# Side-chain substitutions in a minibinder against a DUF1573 protein

The target is a DUF1573 domain-containing protein from Rhodothermales, possibly a single domain of it.

Target sequence: MALRLLLLALLAASASAQGRLAFDAEILDLGRIAEADGPVERTFRFTNAGDQPVRLTSVEASCGCTTPSWTEDAVAPGEEGVIRVAYDPAGRPGDFEKAVFVQAEGAEPNAVTLRVEGVVRPALADAGERIGSLAFNHTTADAGVAPAGEPLQTAFQFANAGAGPVRIERVDAPEGVEVASPSRPIFPDGLGGLFVSVADPAVLAEADAVAFEIVLHTTDAEAPVKRVTVTGRVGPPRVIPDGE

Starting minibinder: MKNKKLYQFGAIEIFGEKNILSYAIEDEEGNLKFIKLKLINNRFIPLKLSEEEKKKILEIYKKYQ

Predicted complex (target, then binder):
Amino acid sequence: MALRLLLLALLAASASAQGRLAFDAEILDLGRIAEADGPVERTFRFTNAGDQPVRLTSVEASCGCTTPSWTEDAVAPGEEGVIRVAYDPAGRPGDFEKAVFVQAEGAEPNAVTLRVEGVVRPALADAGERIGSLAFNHTTADAGVAPAGEPLQTAFQFANAGAGPVRIERVDAPEGVEVASPSRPIFPDGLGGLFVSVADPAVLAEADAVAFEIVLHTTDAEAPVKRVTVTGRVGPPRVIPDGE
Amino acid sequence: MKNKKLYQFGAIEIFGEKNILSYAIEDEEGNLKFIKLKLINNRFIPLKLSEEEKKKILEIYKKYQ
């Protein structure tokens, strides 16, 4: 009787013996943070909800996070552990979603993917040249000198420094100018841009000088119509030295 | 008439560098051109895209779908 009960108890404990990582949250939302704020720390907390010890063996974060730190000792059943991550917003404006890959011994499952997300307010939103809600890196783009027979190309960057989304509904430019513009709204703290290409800038040139305006028609109530300028020049043909 | 659609992507996340502009440009037929530009002295200098960088940009572009 007693030996069979002891054997059954041992078999039952053995059959159910596993650690388990139970996280309070597998996604941490950093909310709105600024590009200039320096790294932002967050902590994932977990309980070992199993009946055997668990040990975190690796925690790897995708690009943008500093090296994580974590509870390195074994975590007994019912006890808590942590994983600390920091997200560095410098140079990373806009929406982000980053994975944190966790591996553990003694747990089933033995791997968990955590996420850190949020939006970074770009430095451009505060330092840029404003046309309504959009803050531009420049409102006159110097495209430089295009050698004869080569395209004139430049770009604009802008951030939404306003409180509401901005959609660019239509872009007007002179004939022969191609503009690539955002197809989605630019949400607050979001980035957008234009890419401008003139395949034959000589058609637009006056005495080798090129200057033209691009008109953006937008949903931005502060300035629905926005005007930016491209300047440049057409130079002599590119000289390619003869071969040897 | 039609302007090409531009999809701007994070430069640090793809290239590990600030002052880089990264775009996918979609033409009227849905063909994509990937562009990497570095801003030096108010000029945009085209840079080559590695196959790994193109793959990263394409993965991000597909999320817009």
């Amino acid at each position: 009787m007693a030996l069979r009960l002891l054997l059954l108890a041992l078999l039952a404990a053995s059959a159910s013996a596993q650690g388990r990582l139970a996280f309070d949250a597998e996604i941490l939302d950093l909310g709105r943070i600024a590009e200039a704020d320096g790294p932002v720390e967050r902590t994932f907390r977990f309980t070992n909800a199993g009946d055997q010890p668990v040990r975190l063996t690796s925690v790897e974060a995708s690009c943008g996070c500093t090296t994580p730190s974590w509870t390195e000792d074994a975590v007994a059943p019912g006890e808590e552990g942590v994983i600390r991550v920091a997200y560095d917003p410098a140079g990373r404006p806009g929406d982000f979603e980053k994975a944190v890959f966790v591996q553990a011994e003694g747990a089933e499952p033995n791997a968990v993917t955590l996420r850190v997300e949020g939006v970074v307010r770009p430095a451009l939103a505060d330092a840029g040249e404003r046309i309504g809600s959009l803050a531009f890196n420049h409102t006159t783009a110097d495209a430089g000198v295009a050698p004869a027979g080569e395209p004139l190309q430049t770009a604009f960057q802008f951030a939404n420094a306003g409180a509401g989304p901005v959609r660019i509904e239509r872009v007007d430019a002179p004939e022969g100018v191609e503009v690539a513009s955002p197809s989605r709204p630019i949400f607050p703290d979001g980035l957008g841009g234009l890419f401008v290409s003139v395949a034959d800038p000589a058609v637009l040139a006056e005495a080798d000088a090129v200057a033209f305006e691009i008109v953006l028609h937008t949903t931005d109530a502060e300035a629905p119509v926005k005007r930016v300028t491209v300047t440049g020049r057409v130079g002599p043909p590119r000289v390619i030295p003869d071969g040897e | 008439m039609k302007n090409k659609k531009l999809y701007q992507f994070g430069a640090i996340e793809i290239f590990g560098e600030k002052n880089i502009l990264s775009y996918a440009i979609e033409d009227e037929e849905g063909n994509l051109k990937f562009i990497k530009l570095k801003l030096i002295n108010n000029r945009f200098i085209p840079l080559k895209l590695s196959e790994e960088e193109k793959k990263k940009i394409l993965e991000i572009y597909k999320k817009y779908q």

Every structure and outcome here comes from computational prediction, and none has been measured.

1. K4E + Y7G ranks far worse than the starting design, which remains the parent sequence. In the binder's first strand, Lys4 forms a salt bridge with target Glu178, and Tyr7 hydrogen-bonds to target Ser183. The candidate cannot be placed reliably. Glutamate may repel Glu178, while glycine removes a side chain and tends to loosen a strand.

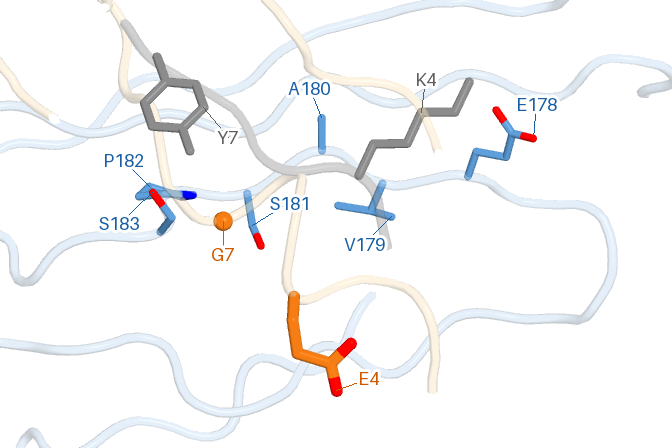
K4E + Y7G overlaid on the parent's pose near target Glu178 and Ser183, with old side chains gray, new ones orange and target residues blue. The close-ups each come from a single predicted structure, whose polar contacts are dashed; some don't hold up in repeat predictions, and the text doesn't count them.

2. N3V + L6F + R43N is a far poorer predicted binder and is dropped. Binder Asn3 only grazes the target, but Leu6 lies against target Ala180, Ser181, Leu194 and Phe195, and Arg43 pairs with target Asp142. The new pose is uncertain. An aromatic ring may fit the leucine's site badly, and asparagine cannot supply arginine's charge.

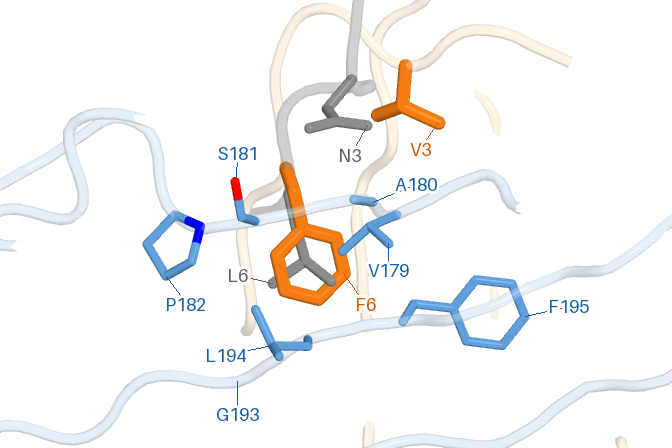
L6F and N3V overlaid on the parent's pose near target Val179, Ala180, Leu194 and Phe195.

3. E13I + R43M is predicted to weaken binding greatly, so the parent stays. Glu13, in the binder's first helix, touches target Arg92 and forms a salt bridge with target Lys98. Both it and binder Arg43 give way to nonpolar residues, and no dependable complex emerges. The loss of their charge pairing is a plausible cause.

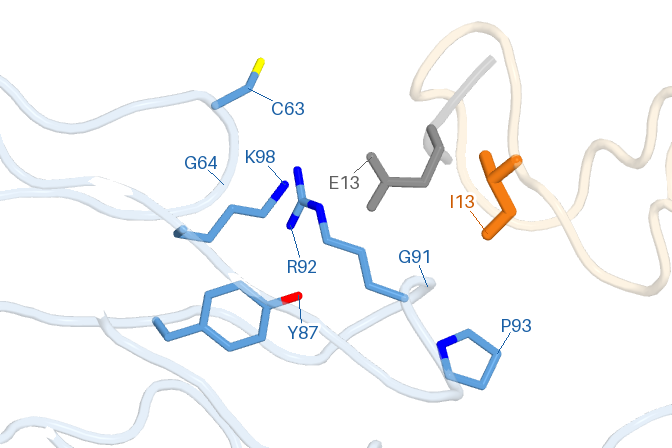
E13I near target Arg92 and Lys98.

4. I12V + L21P ranks worse and is set aside. Binder Ile12 rests against target Gly91 and Arg92, and Leu21, in the binder's second strand, meets target Gln157. The candidate has no trustworthy pose. Valine merely trims a methyl group, so suspicion falls on proline, which restricts the backbone and lacks the amide hydrogen used in strand pairing.

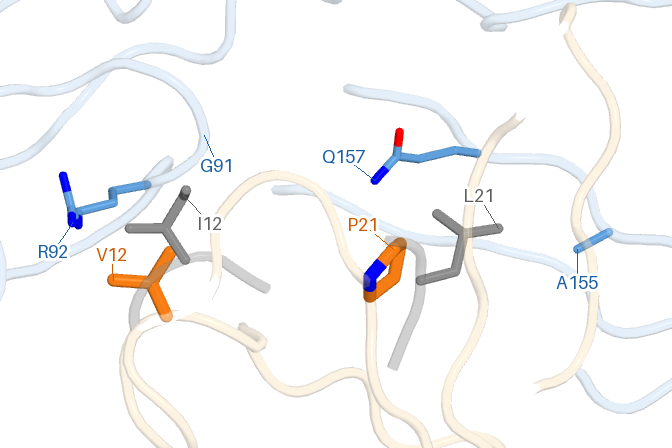
I12V + L21P near target Gly91, Arg92 and Gln157.

5. With L6H + E13T, predicted affinity is much lower, and the parent is kept. Histidine brings a polar ring to the largely nonpolar site of binder Leu6. Threonine is short and neutral, and cannot reproduce the salt bridge from binder Glu13 to target Lys98. Either could explain why the model finds no convincing arrangement.

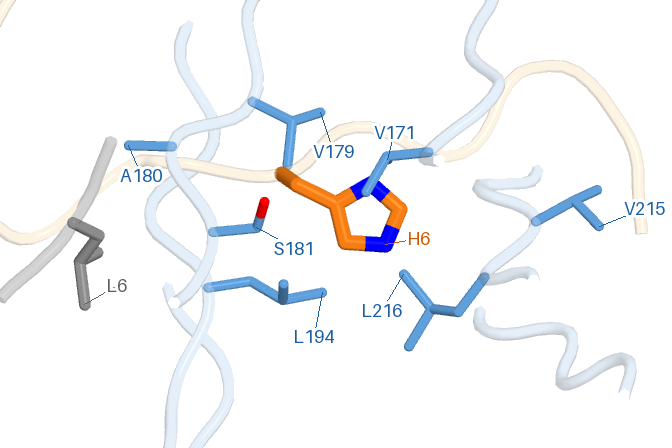
L6H overlaid on the parent's pose near target Val179, Ala180, Ser181 and Leu194.

6. I25N + F44E + Y64E is predicted to bind far worse and is discarded. In the parent, binder Ile25 covers target Ala180 and Phe195, Phe44 touches target Ala155, and Tyr64 leans on target Arg184. The candidate's placement is unresolved. Polar groups at positions 25 and 44 probably suit the nonpolar faces of these target strands poorly.

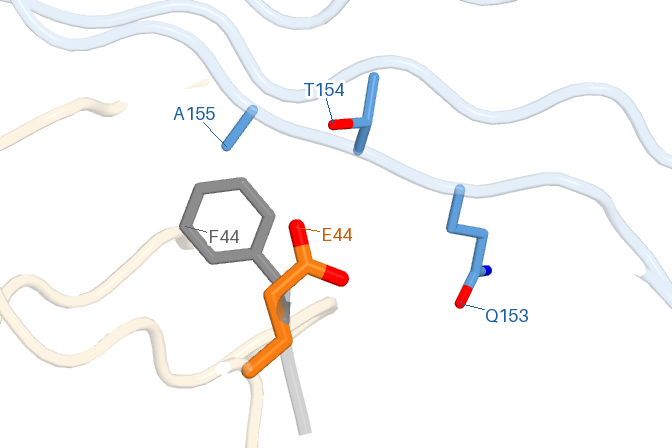
F44E overlaid on the parent's pose near target Gln153, Thr154 and Ala155.

7. K4N + L37F is a far better predicted binder and becomes the parent sequence. Binder Asn4 gives up the salt bridge to target Glu178 but keeps the backbone hydrogen bonds to target Val179 and Ser181, so a positive charge here appears dispensable. In the binder's third strand, Leu37 touched target Phe195, whereas Phe37 meets target Ala155, whose small side chain may leave room for a ring. Binder Lys2 and Tyr23 also gain hydrogen bonds to the backbone of target Val179 and Phe156, respectively. Neither substitution can be credited alone.

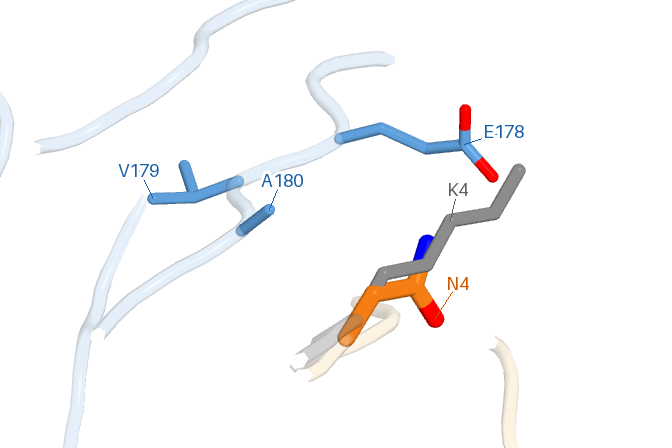
K4N beside target Glu178, Val179 and Ala180.

8. S22A + K33R + Y64A ranks better and is carried forward. Binder position 22 makes no lasting target contact before or after. Lys33 only brushed target Gln153, but Arg33 reaches target Glu178 in a salt bridge, and binder Asn4 now hydrogen-bonds to the same acid. In the binder's second helix, Ala64 trades tyrosine's packing against target Arg184 for a backbone hydrogen bond to it, while binder Tyr7 gains contact with that arginine. These polar links may together account for the gain.

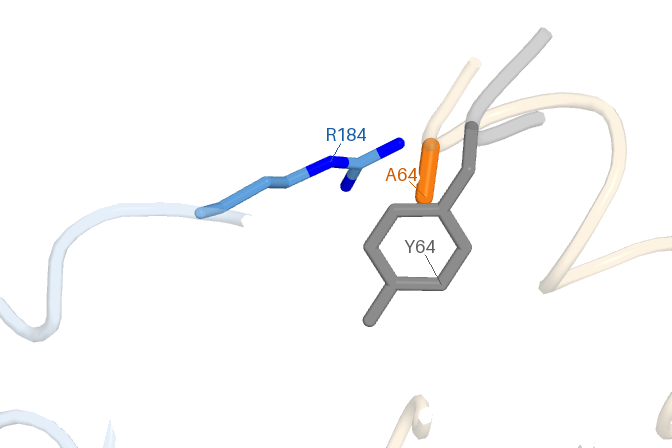
Y64A beside target Arg184.

9. I12S + R43K leaves predicted affinity about the same, and the parent is retained. Binder Ser12 and Lys43 keep only faint contact with their target partners, Gly91 and Arg92 for the first and Asp142 for the second. Binder Glu13 loses a salt bridge it has acquired with Arg92. Binder Lys18 gains one with target Asp88, though it also approaches the like-charged Arg92. Gains and losses may roughly cancel.

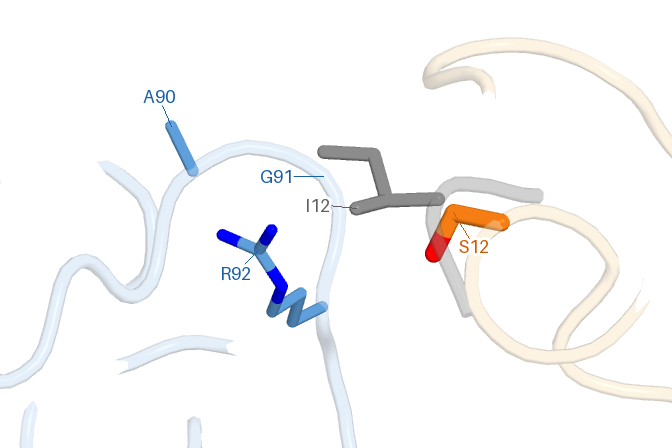
I12S beside target Ala90, Gly91 and Arg92.

10. L6M + Q8R + I25V is predicted to weaken binding sharply and is not adopted. Binder Met6 keeps its backbone bond to target Ser181 and picks up target Pro182, but loses target Phe195. The shorter Val25 also loses Phe195, retaining only target Ala180. Binder Arg8 lies more closely against target Leu191 and Gly192 than glutamine did, while the Glu13 bridge to target Arg92 disappears. Uncovering the Phe195 ring is a likely cost.

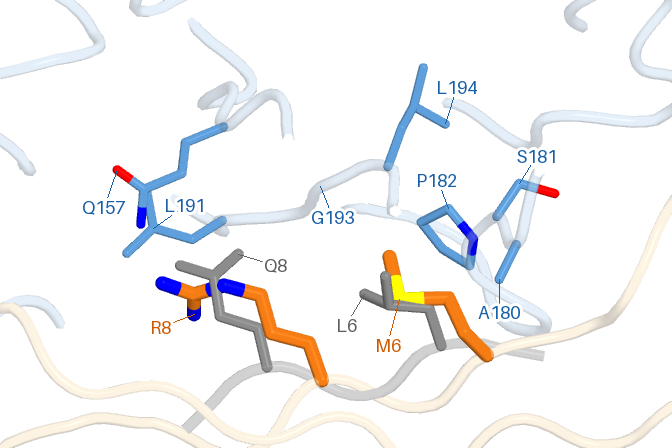
L6M and Q8R near target Ala180, Pro182, Leu191 and Leu194.

11. L6W + N42Y ranks far worse, leaving the parent in place. Binder Asn42, a loop residue, touches target His138 and hydrogen-bonds to the backbone of target Thr140 and Asp142. No credible pose is found with the new residues. Tyrosine may disturb that loop's geometry, and tryptophan may be too bulky for the site that binder Leu6 fills.

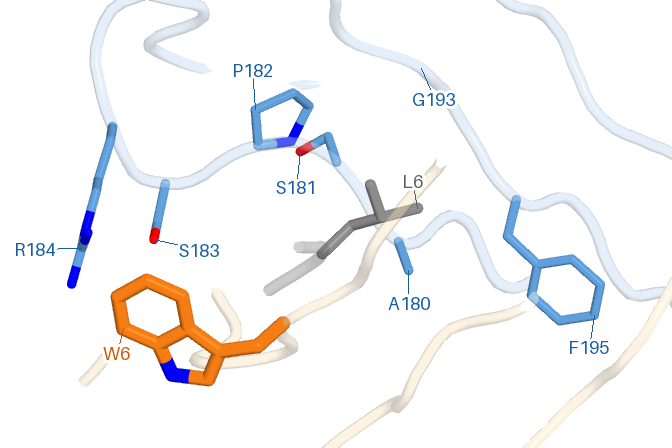
L6W near target Ala180, Ser181, Gly193 and Phe195.

12. F37L + F44I is a poorer predicted binder and is dropped. Binder Leu37 returns from target Ala155 to Phe195. In the binder's fourth strand, Phe44 spans target Gln153, Thr154, Ala155 and Phe195, but isoleucine reaches only Gln153 and Thr154. The hydrogen bond from binder Tyr23 to target Phe156 is lost too. Both substitutions withdraw from Ala155, suggesting that broad rings cover this surface better than aliphatic chains.

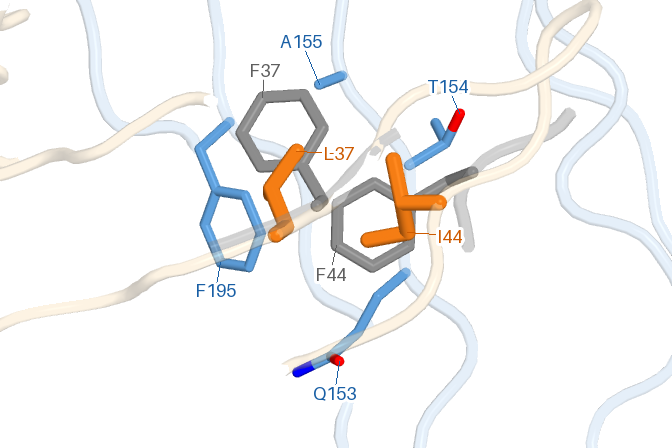
F37L + F44I near target Gln153, Thr154, Ala155 and Phe195.

13. L6I + E13L + F44M is predicted to bind much worse, and the parent stands. The model cannot settle on a complex. Leucine at binder position 13 forfeits the salt bridges to target Arg92 and Lys98. The other substitutions stay hydrophobic but alter shape, moving the branch point at position 6 and removing the ring at 44, so the charge loss need not be the whole explanation.

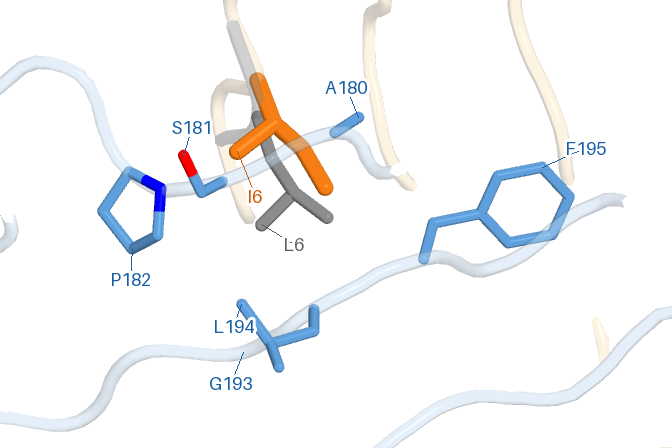
L6I near target Ala180, Ser181, Leu194 and Phe195.

14. N4P + Y23A ranks about level with the parent, which is kept. Binder Pro4 loses the hydrogen bonds to target Glu178 and Val179, but still touches Glu178 and Ala180 and keeps its backbone bond to Ser181. Binder Ala23 gives up tyrosine's bond to target Phe156, and Leu6 slips off target Phe195. New hydrogen bonds from binder Asn3, Tyr7 and Gln8 to target Val171, Ser183 and Gln157, respectively, may compensate.

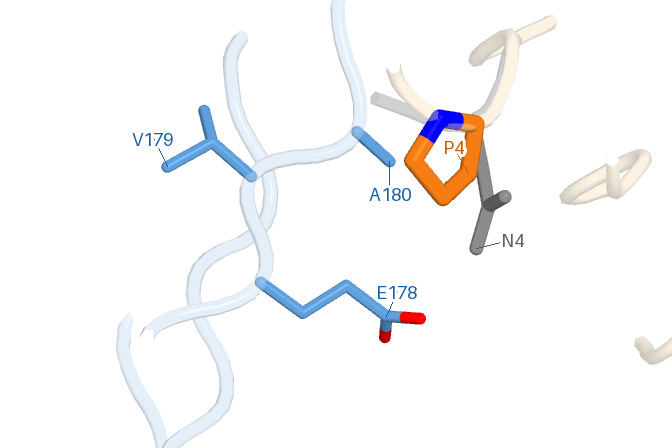
N4P beside target Glu178, Val179 and Ala180.

15. For L6K + Q8S + F44L, predicted affinity is far lower, and the candidate is discarded. Its position on the target is undetermined. Binder Gln8 makes only glancing contacts, so the other substitutions are likelier causes. Lysine brings a charge toward target Leu194 and Phe195, and leucine offers less surface than binder Phe44.

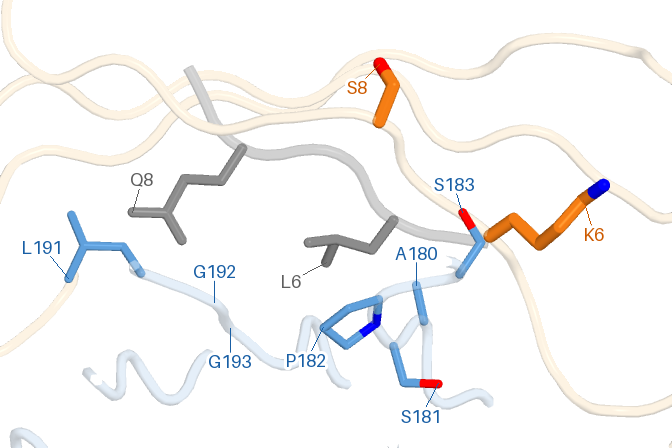
L6K and Q8S near target Ala180, Ser181, Leu191 and Gly193.

16. E13R + L39A + A64V ranks worse and is not carried forward. Binder Arg13 makes no persistent target contact where glutamate bridged target Arg92 and Lys98, as expected of a positive charge facing basic residues. Binder Ala39 loses leucine's light contact with target Asn137 and Ala155. Val64 preserves the backbone bond to target Arg184, although binder Tyr7 loses touch with that residue. The charge reversal is the most evident liability.

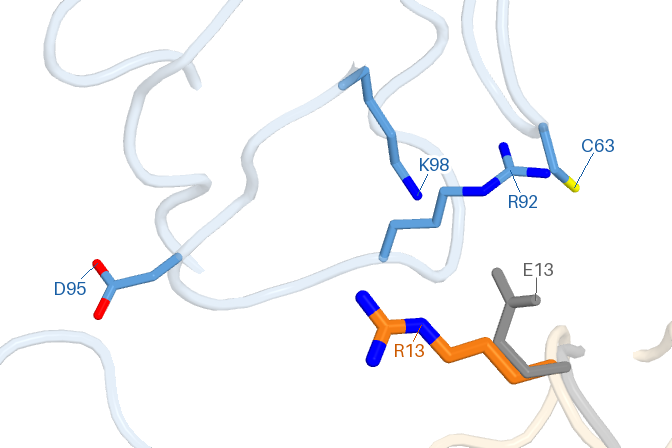
E13R near target Arg92 and Lys98.

17. I12V + L39F is predicted to strengthen binding and becomes the parent sequence. Binder Val12 maintains isoleucine's contacts with target Gly91 and Arg92. In the third strand, where Leu39 only skimmed the target, Phe39 settles against target His138 and Ala155. The added ring contact is the likelier source of the gain, though it is not tested alone. Valine's tolerance here also supports blaming proline in candidate 4.

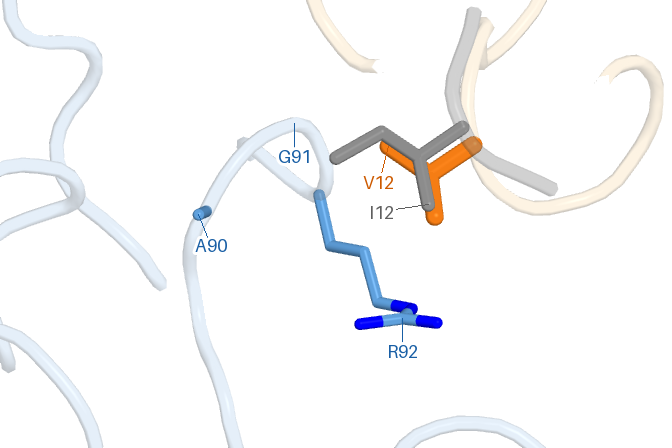
I12V beside target Ala90, Gly91 and Arg92.

Candidate 17 is the best design overall. It ranks far better than the start, has a confidently predicted interface, and carries K4N + I12V + S22A + K33R + L37F + L39F + Y64A.

Final minibinder: MKNNKLYQFGAVEIFGEKNILAYAIEDEEGNLRFIKFKFINNRFIPLKLSEEEKKKILEIYKKAQ

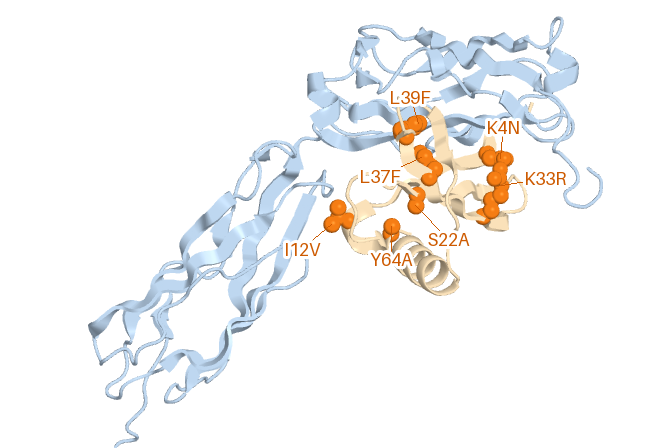
The final complex, with the target pale blue, the binder pale orange and side chains that differ from the start shown as orange spheres.

The predictions favor a binder whose first strand pairs, through the backbone at positions 4 and 6, with target Val179 and Ser181. Neutral asparagine serves at position 4. Leucine is preferred at 6: every candidate replacing it ranks far worse, although each carries other substitutions too. Binder Leu6, Ile25 and Ile35 provide nonpolar cover for target Phe195, while phenylalanines at 37, 39 and 44 gather around target Ala155.

Among polar contacts, the predictions favor glutamate at binder position 13, facing target Arg92 and Lys98, and a basic residue at 43, near target Asp142. Valine suffices at 12, and alanine at 64 allows a backbone bond to target Arg184. Arg33 is less firmly supported, since its salt bridge to target Glu178 is not evident in the final complex.

On the same combined evidence, the changes to avoid are an acid at binder position 4, loss or reversal of the charge at 13, proline at 21, and smaller or polar side chains at 25 and 44.